User: The target is large ribosomal subunit protein uL23, from Bacteria candidate phyla.

Target sequence: MDYSHVLLSPVVTEKTTSQQAAHKYTFFVHLNANKIEVRKAVEKMYGVAVKAVNFILVLKKVRVVGRGRSITKRPARRKAVVTIDAKQLIDFNKFSKK

Starting antibody Fv: VH: QVQLVQSGAEVKKPGASVKVSCKASGYDFDFIYMHWVRQAPGQGLEWMGRINPGYGETKYAPRLQDRVTMTRDTSTSTVYMELSSLRSEDTAVYYCASGWYYLLYWGQGTTVTVSS VL: DVVMTQSPLSLPVTLGQPASISCKSSQSLVDDDGYTLLNWFQQRPGQSPRRLIYQISKRDPGVPDRFSGSGSGTDFTLKISRVEAEDVGVYYCLQVYEDLQLFGQGTRLEIK

The predicted pose of the binder on its target:
Amino acid sequence: MDYSHVLLSPVVTEKTTSQQAAHKYTFFVHLNANKIEVRKAVEKMYGVAVKAVNFILVLKKVRVVGRGRSITKRPARRKAVVTIDAKQLIDFNKFSKK
Amino acid sequence: QVQLVQSGAEVKKPGASVKVSCKASGYDFDFIYMHWVRQAPGQGLEWMGRINPGYGETKYAPRLQDRVTMTRDTSTSTVYMELSSLRSEDTAVYYCASGWYYLLYWGQGTTVTVSS
Amino acid sequence: DVVMTQSPLSLPVTLGQPASISCKSSQSLVDDDGYTLLNWFQQRPGQSPRRLIYQISKRDPGVPDRFSGSGSGTDFTLKISRVEAEDVGVYYCLQVYEDLQLFGQGTRLEIK
Repeated sequence: MDYSHVLLSPVVTEKTTSQQAAHKYTFFVHLNANKIEVRKAVEKMYGVAVKAVNFILVLKKVRVVGRGRSITKRPARRKAVVTIDAKQLIDFNKFSKK
Repeated sequence: QVQLVQSGAEVKKPGASVKVSCKASGYDFDFIYMHWVRQAPGQGLEWMGRINPGYGETKYAPRLQDRVTMTRDTSTSTVYMELSSLRSEDTAVYYCASGWYYLLYWGQGTTVTVSS
Repeated sequence: DVVMTQSPLSLPVTLGQPASISCKSSQSLVDDDGYTLLNWFQQRPGQSPRRLIYQISKRDPGVPDRFSGSGSGTDFTLKISRVEAEDVGVYYCLQVYEDLQLFGQGTRLEIK
């Protein structure tokens, strides 16, 4: 399994950083990624046990350009919120996309 | 909290079979491999095989493939390892351990003694 | 078949002194993703094995920094910079390759 195909980048915001206290870590993932693929990729990359994966669809953003027409300003993206074992940590500085 | 709790110690005669259980809690049982590893007295760790609890498919170490069978019961989150045609050299502590690529959580071990 | 070979098999060490354990594979075990899934385990007397290090050199949380792993290709090393009484036990390297779990023979660390 190619983990670089599944995990695209960590999502690092003030909110997602605070969620690390609840052992939750957020990644942008490939739109077609399933929960098993995300579990495997995170375990392999970080050596941690994944207890749960929850997906969030981030809707595309559009701009109206006239006459009812629109263009995509930002395509739809998918986030995975990964819950890991309470005794373990993920260091996003160790993320390496190949 | 993740726990792997194994069945109690067993004493068997040569030629018999033994079935050791491993009950998992605290994680999604169906989505992570369960491995079995044994350790004879004074010896190192030997990987016996693993089961995918979601589909029941197995992979066994070649040395043991003719004698080992792994099954699971998803309703009780329990994996079973059965070793047949026991010999004295099968005397060991048998561990279950879970993880896809790594052995992340370990059971407490089950002592199986094979004596005539 | 791939074989993992540890040396030494027995390692008596004086308290406070360094210890070094070698693990060699019969072939390079870099997987399709570019990982070498080489782990080190500690088994204290009467206990289940516990992982110390994964991916050659990455320490698990709670593992003292006196433990370090290094290596590449086929040669890997676990070092303990200053041995303490609690370090007594057996140390195993473990390589994950093609769904197989490949253990070394173990190294028994004892205090002289």

Advisor: All structures and binding outcomes here are computed predictions, not measurements.

User: What happens to binding if we go with H:Y101->D in CDR-H3? H: and L: mark the antibody's heavy and light chains, each numbered sequentially, and target residues have no prefix.

Advisor: Predicted binding gets much weaker. The tyrosine lies against helical K40 and K44, and its backbone hydrogen-bonds to E43. With aspartate, no reliable pose emerges. A short carboxylate probably cannot replace a ring resting on the lysines' hydrocarbon stems, and E43 may repel it.

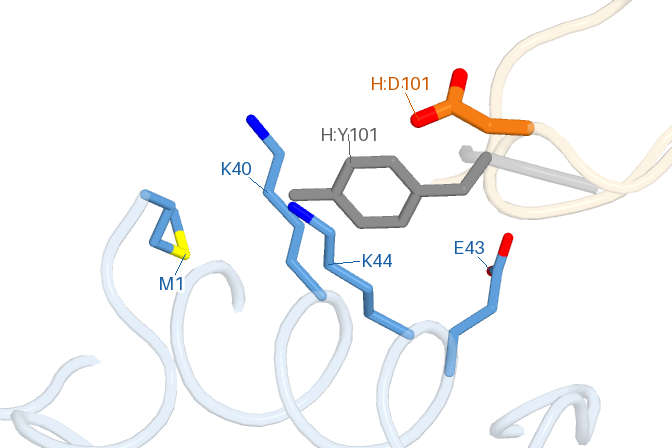
H:Y101->D overlaid on the earlier pose near K40, E43 and K44, with the old side chain gray, the new one orange and target residues blue. Only one of the repeated predictions is pictured each time, with dashes for its possible hydrogen bonds; only those that persist from model to model count as bonds in the text.

User: Is H:L104->G, also in CDR-H3, affinity-enhancing, affinity-reducing or neutral?

Advisor: Strongly affinity-reducing, by prediction. The leucine nestles against E43, V48 and A49, while the glycine candidate finds no convincing placement. Removing the side chain likely uncovers a hydrophobic patch and loosens the loop.

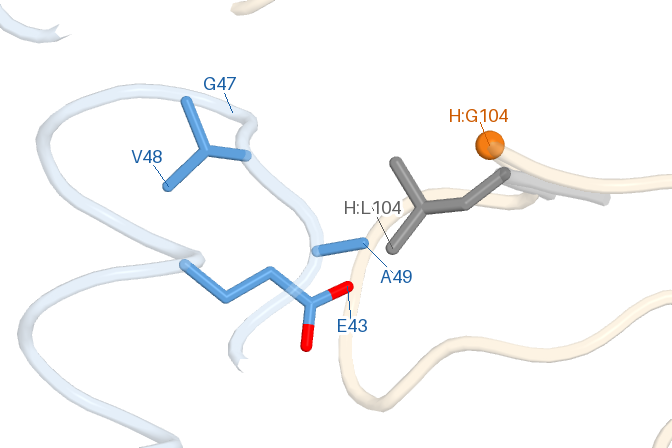
H:L104->G with E43, G47, V48 and A49.

User: If H:D28->H were made in CDR-H1, would binding suffer?

Advisor: Yes, it is predicted to suffer badly. The aspartate touches R39 and forms a salt bridge with it. Histidine leaves the pose uncertain, perhaps because a bulkier, mostly neutral ring suits this spot poorly.

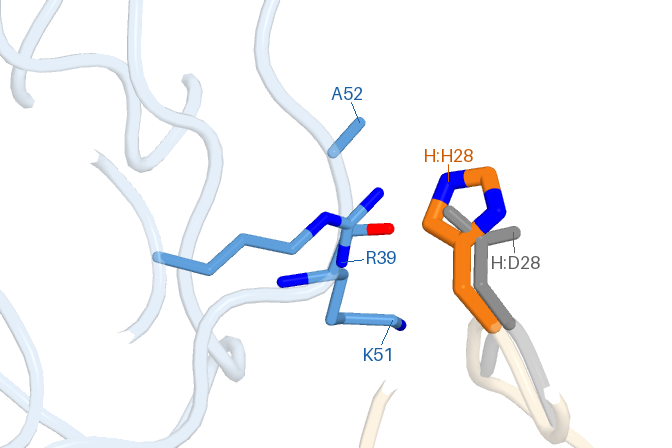
H:D28->H overlaid on the earlier pose near R39, K51 and A52.

User: What would you expect from H:I32->F in CDR-H1, L:Y35->I in CDR-L1 and the framework swap L:Y54->E together?

Advisor: Expect much weaker binding. Beforehand, H:I32 only grazes V50, L:Y35 leans on K44 and M45, and L:Y54 covers Y46 and G47 while hydrogen-bonding to the Y46 backbone. The candidate has no dependable pose. Losing both tyrosine rings is a plausible cause, but no swap can be singled out.

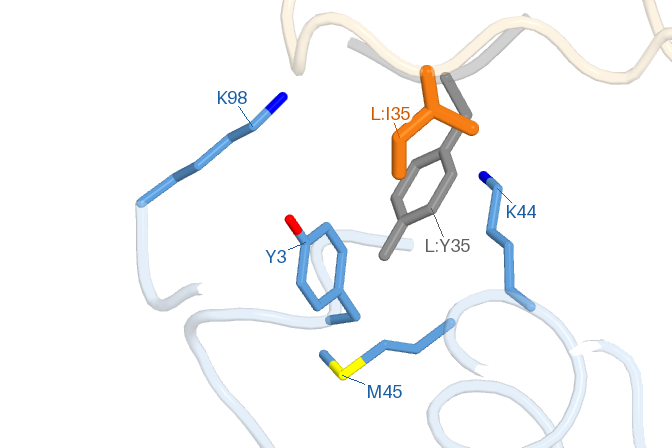
L:Y35->I overlaid on the earlier pose near Y3, K44 and M45.

User: Does H:I32->P alone reduce affinity?

Advisor: No, it raises predicted affinity, and this becomes the best design so far. Proline gives up the faint V50 contact and makes no lasting one itself, but its neighbors shift. H:D28 leaves R39, salt bridge included, to touch A52 and form a backbone-to-backbone hydrogen bond with K51. The H:D30 backbone now bonds to R39, and H:F31 comes off I36. Proline may shape CDR-H1 to meet the target's strand, making that salt bridge dispensable.

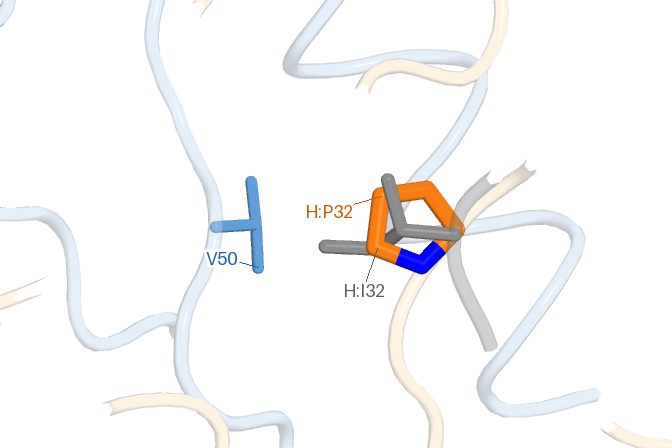
H:I32->P with V50.

User: What happens if we add H:Y101->F and H:Y102->L in CDR-H3, along with L:Y35->F?

Advisor: Modelled binding drops sharply. All three tyrosines contact K44. H:Y102 also rests on E43 and G47, with hydrogen bonds to E43 and the K44 backbone. No credible pose remains. The phenylalanines keep their rings, whereas leucine loses both ring and hydroxyl, so H:Y102->L is a suspect, though an unproven one.

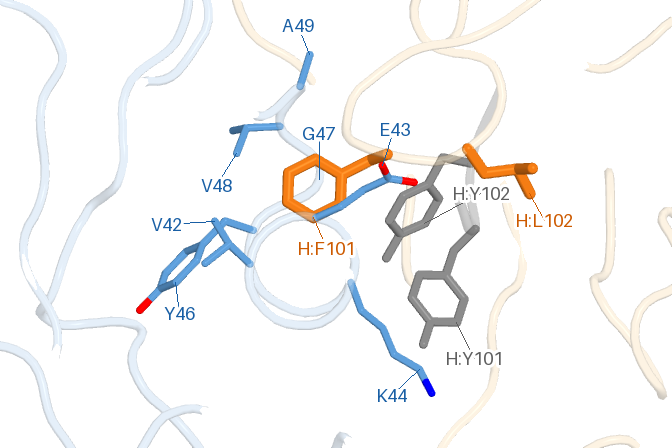
H:Y101->F and H:Y102->L overlaid on the earlier pose near E43, K44 and G47.

User: How would you classify L:D33->E in CDR-L1?

Advisor: Neutral in the prediction, so it is not kept. Both acids form a salt bridge with K44, touch S4 and sit near the like-charged D2. Glutamate also reaches Y3 and hydrogen-bonds to the backbone of Y3 and S4. Charge seems to matter more here than length.

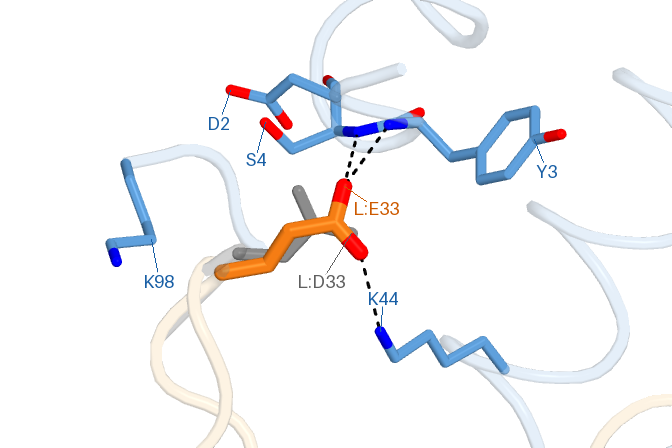
L:D33->E with D2, Y3, S4 and K44.

User: Would binding suffer with H:Y55->L in CDR-H2?

Advisor: No, it is expected to hold steady, and the tyrosine stays. It merely brushes I36, and leucine makes no persistent contact, so there is apparently little to lose.

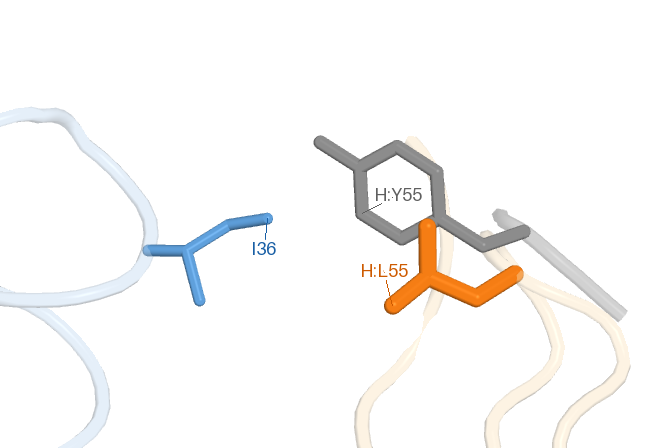
H:Y55->L with I36.

User: What would you expect if H:Y105->E were applied in CDR-H3?

Advisor: Expect stronger binding, so this is now the best design so far. The contacts do not explain it. Tyrosine sits against A49 and D85 and hydrogen-bonds to D85, while glutamate loses all that and puts a negative charge near D85. Attraction to nearby K87 might compensate, but this model shows no such salt bridge.

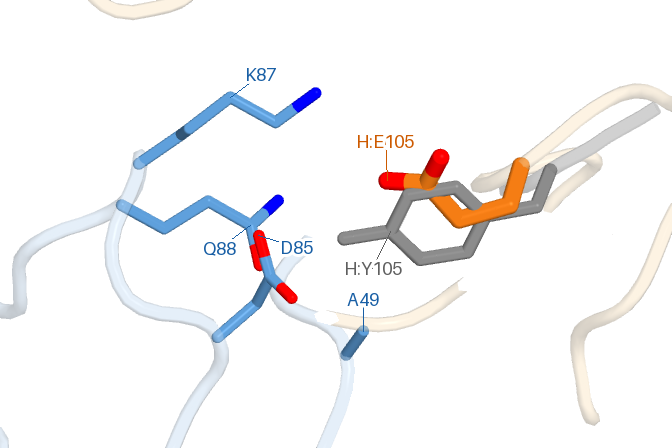
H:Y105->E with A49, D85 and K87.

User: Does L:K58->E in CDR-L2 reduce affinity?

Advisor: No, predicted affinity stays about the same, and this candidate is set aside. Lysine hardly reaches M45, whereas glutamate settles against K94. L:Q55 also gains a hydrogen bond to K94, and H:Y101 gains contact with E43. An acid should suit a neighboring lysine, but no clear benefit follows.

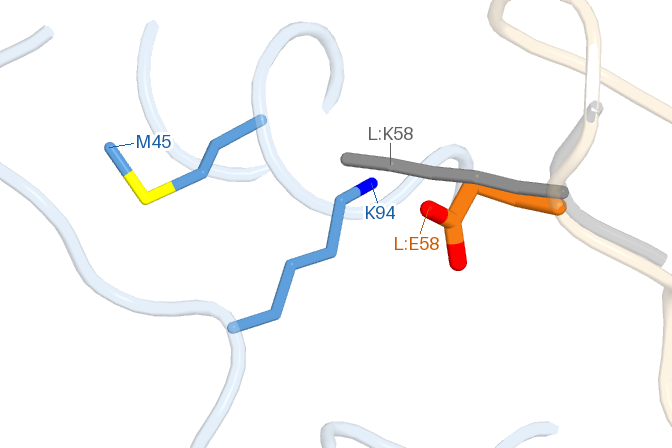
L:K58->E with M45 and K94.

User: What happens to binding with L:Q101->N in CDR-L3?

Advisor: Nothing much, by prediction, so the glutamine remains. Neither amide holds a contact with the target. Elsewhere, H:E105 pairs with K87 and L:P61 meets L89, while H:Y102 loses its backbone hydrogen bond to E43. These shifts may offset each other.

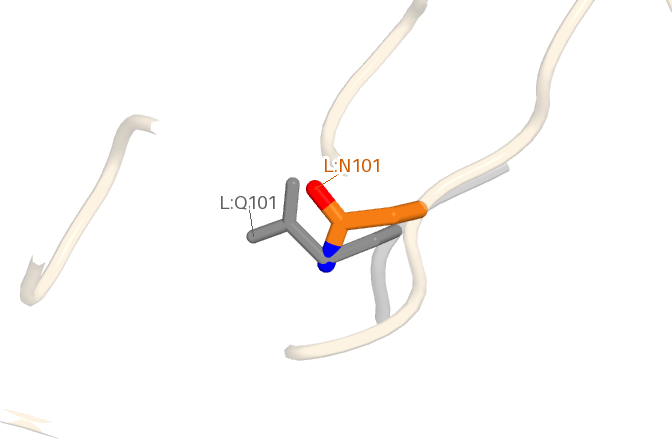
L:Q101->N, with no target residue close enough to draw.

User: How would you classify H:Y27->H in CDR-H1, combined with H:Y102->I and the CDR-L1 swap L:G34->Q?

Advisor: Strongly affinity-reducing in the model. H:Y27 only skims V50 and K51, and L:G34 has no regular partner, but H:Y102 is lodged against E43, K44 and G47. The candidate cannot be placed with confidence. Replacing that tyrosine with an aliphatic residue again accompanies a large loss, although the other swaps could contribute.

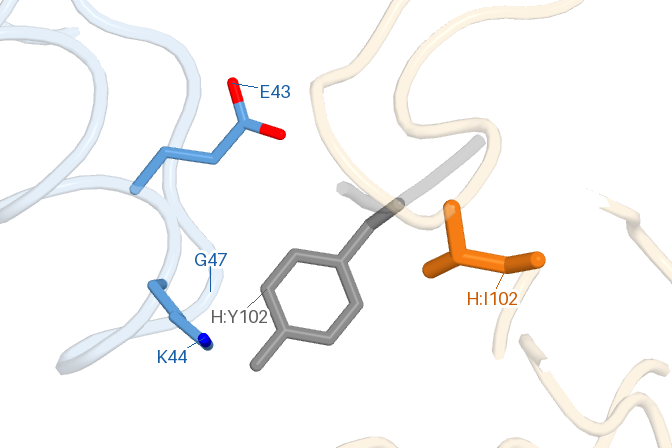
H:Y102->I overlaid on the earlier pose near E43, K44 and G47.

User: Would binding suffer if H:N52->S in CDR-H2, L:L37->F in CDR-L1 and L:K58->E were made together?

Advisor: No, predicted binding improves, and all three enter the best design so far. Neither H:N52 nor its serine replacement engages the target consistently. L:F37 presses on K44 as the leucine did, and L:E58 trades lysine's faint M45 contact for packing and a salt bridge with K94. New contacts also join H:W100 to R39, H:Y101 to E43 and H:L104 to G47. The larger ring may help seat CDR-H3. Since L:K58->E was neutral alone, the gain seems to need at least one of its companions.

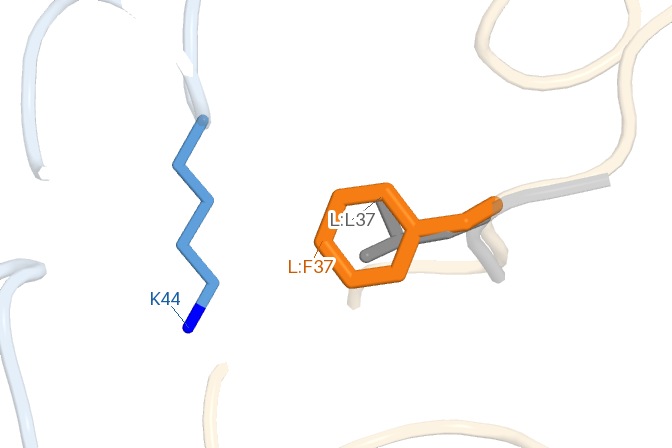
L:L37->F with K44.

User: What would you expect from L:Q55->V in CDR-L2?

Advisor: Expect far weaker binding. Glutamine hydrogen-bonds to the backbone of K44 and M45, near the end of their helix. Valine is shorter and its side chain cannot make such bonds, which probably explains why no trustworthy pose appears.

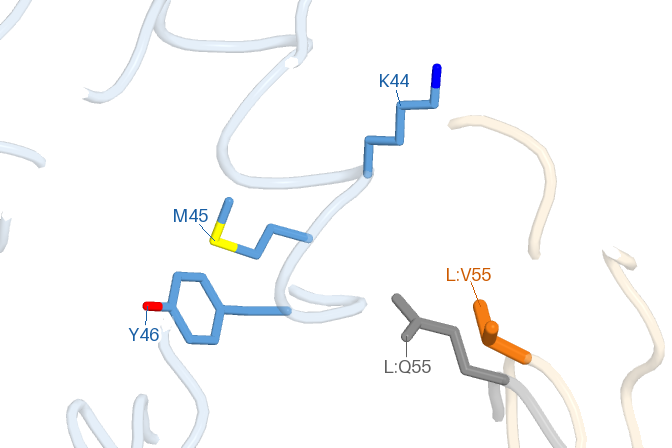
L:Q55->V with K44, M45 and Y46.

User: Does L:F37->Q reduce affinity?

Advisor: Yes, predicted affinity falls steeply. Phenylalanine sits firmly on K44, but glutamine scarcely reaches it. H:F29 also loses K51 and A52, and H:L104 loses G47. Since leucine and phenylalanine both pack here, the position appears to need a hydrophobic surface against the lysine's stem.

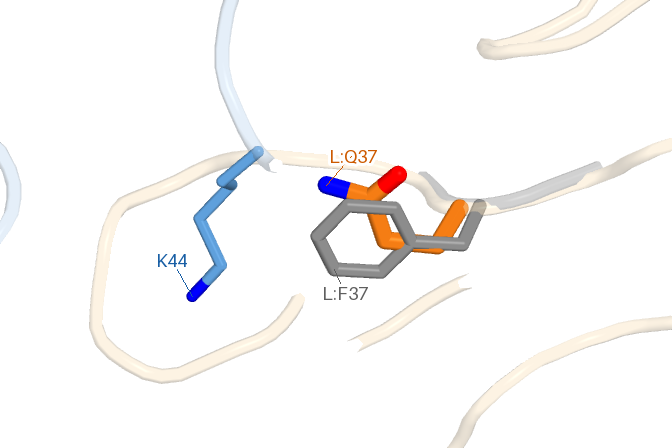
L:F37->Q with K44.

User: What happens if we go with H:Y101->P?

Advisor: Computed binding gets much weaker. The tyrosine now spans K40, E43 and K44 and retains its backbone hydrogen bond to E43. Proline yields no well-defined pose. Like aspartate, it removes the aromatic ring, and it also lacks a backbone NH and may distort the loop.

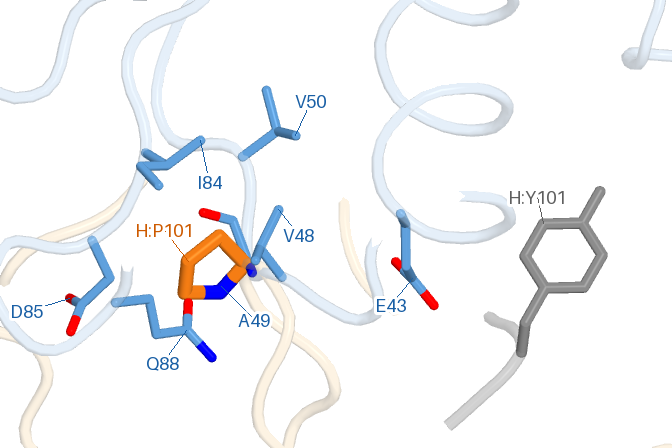
H:Y101->P overlaid on the earlier pose near E43, V48 and A49.

User: Which design is best overall?

Advisor: The one carrying H:I32->P, H:N52->S, H:Y105->E, L:L37->F and L:K58->E. It is predicted to bind far better than the start, with moderate confidence in its interface.

Its sequence: VH: QVQLVQSGAEVKKPGASVKVSCKASGYDFDFPYMHWVRQAPGQGLEWMGRISPGYGETKYAPRLQDRVTMTRDTSTSTVYMELSSLRSEDTAVYYCASGWYYLLEWGQGTTVTVSS VL: DVVMTQSPLSLPVTLGQPASISCKSSQSLVDDDGYTFLNWFQQRPGQSPRRLIYQISERDPGVPDRFSGSGSGTDFTLKISRVEAEDVGVYYCLQVYEDLQLFGQGTRLEIK

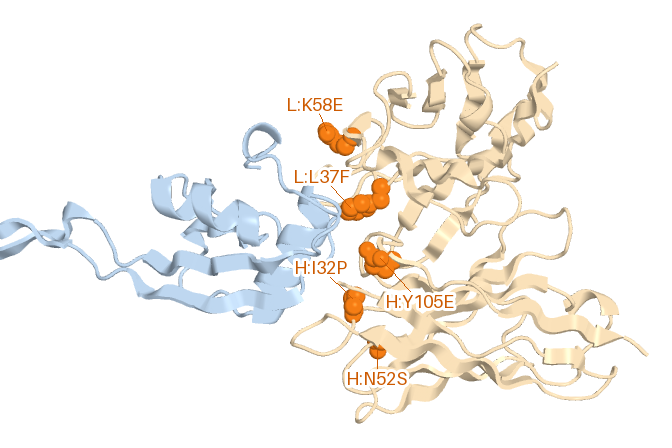
The whole final complex, with the target pale blue, the binder pale orange and side chains that differ from the start as orange spheres.

User: What does this target want from a binder?

Advisor: The predictions favor a grip on the helix running from R39 to Y46 and the loop beyond it. H:W100, H:Y101 and H:Y102 lay aromatic rings along it and hydrogen-bond to E43 or K44, while H:L104 supplies hydrophobic bulk over V48 and A49. K44 is the hub, with L:Y35 and a hydrophobic L:37 against it and acids at L:31 and L:33 meeting its charge. L:Q55, L:Y54 and L:R51 provide polar groups for the target backbone from K44 to G47.

At the edges, the models favor proline at H:32, with CDR-H1 lying along K51 and A52, and glutamate at H:105, which pairs with K87 in the final design. L:E58 pairs with K94, though it brings no clear gain alone.

The predictions argue against aspartate or proline at H:101, glycine at H:104, glutamine at L:37, valine at L:55 and, in the starting loop, histidine at H:28. Replacing H:Y102, L:Y35 or L:Y54 also looks risky, but that evidence comes only from combined swaps.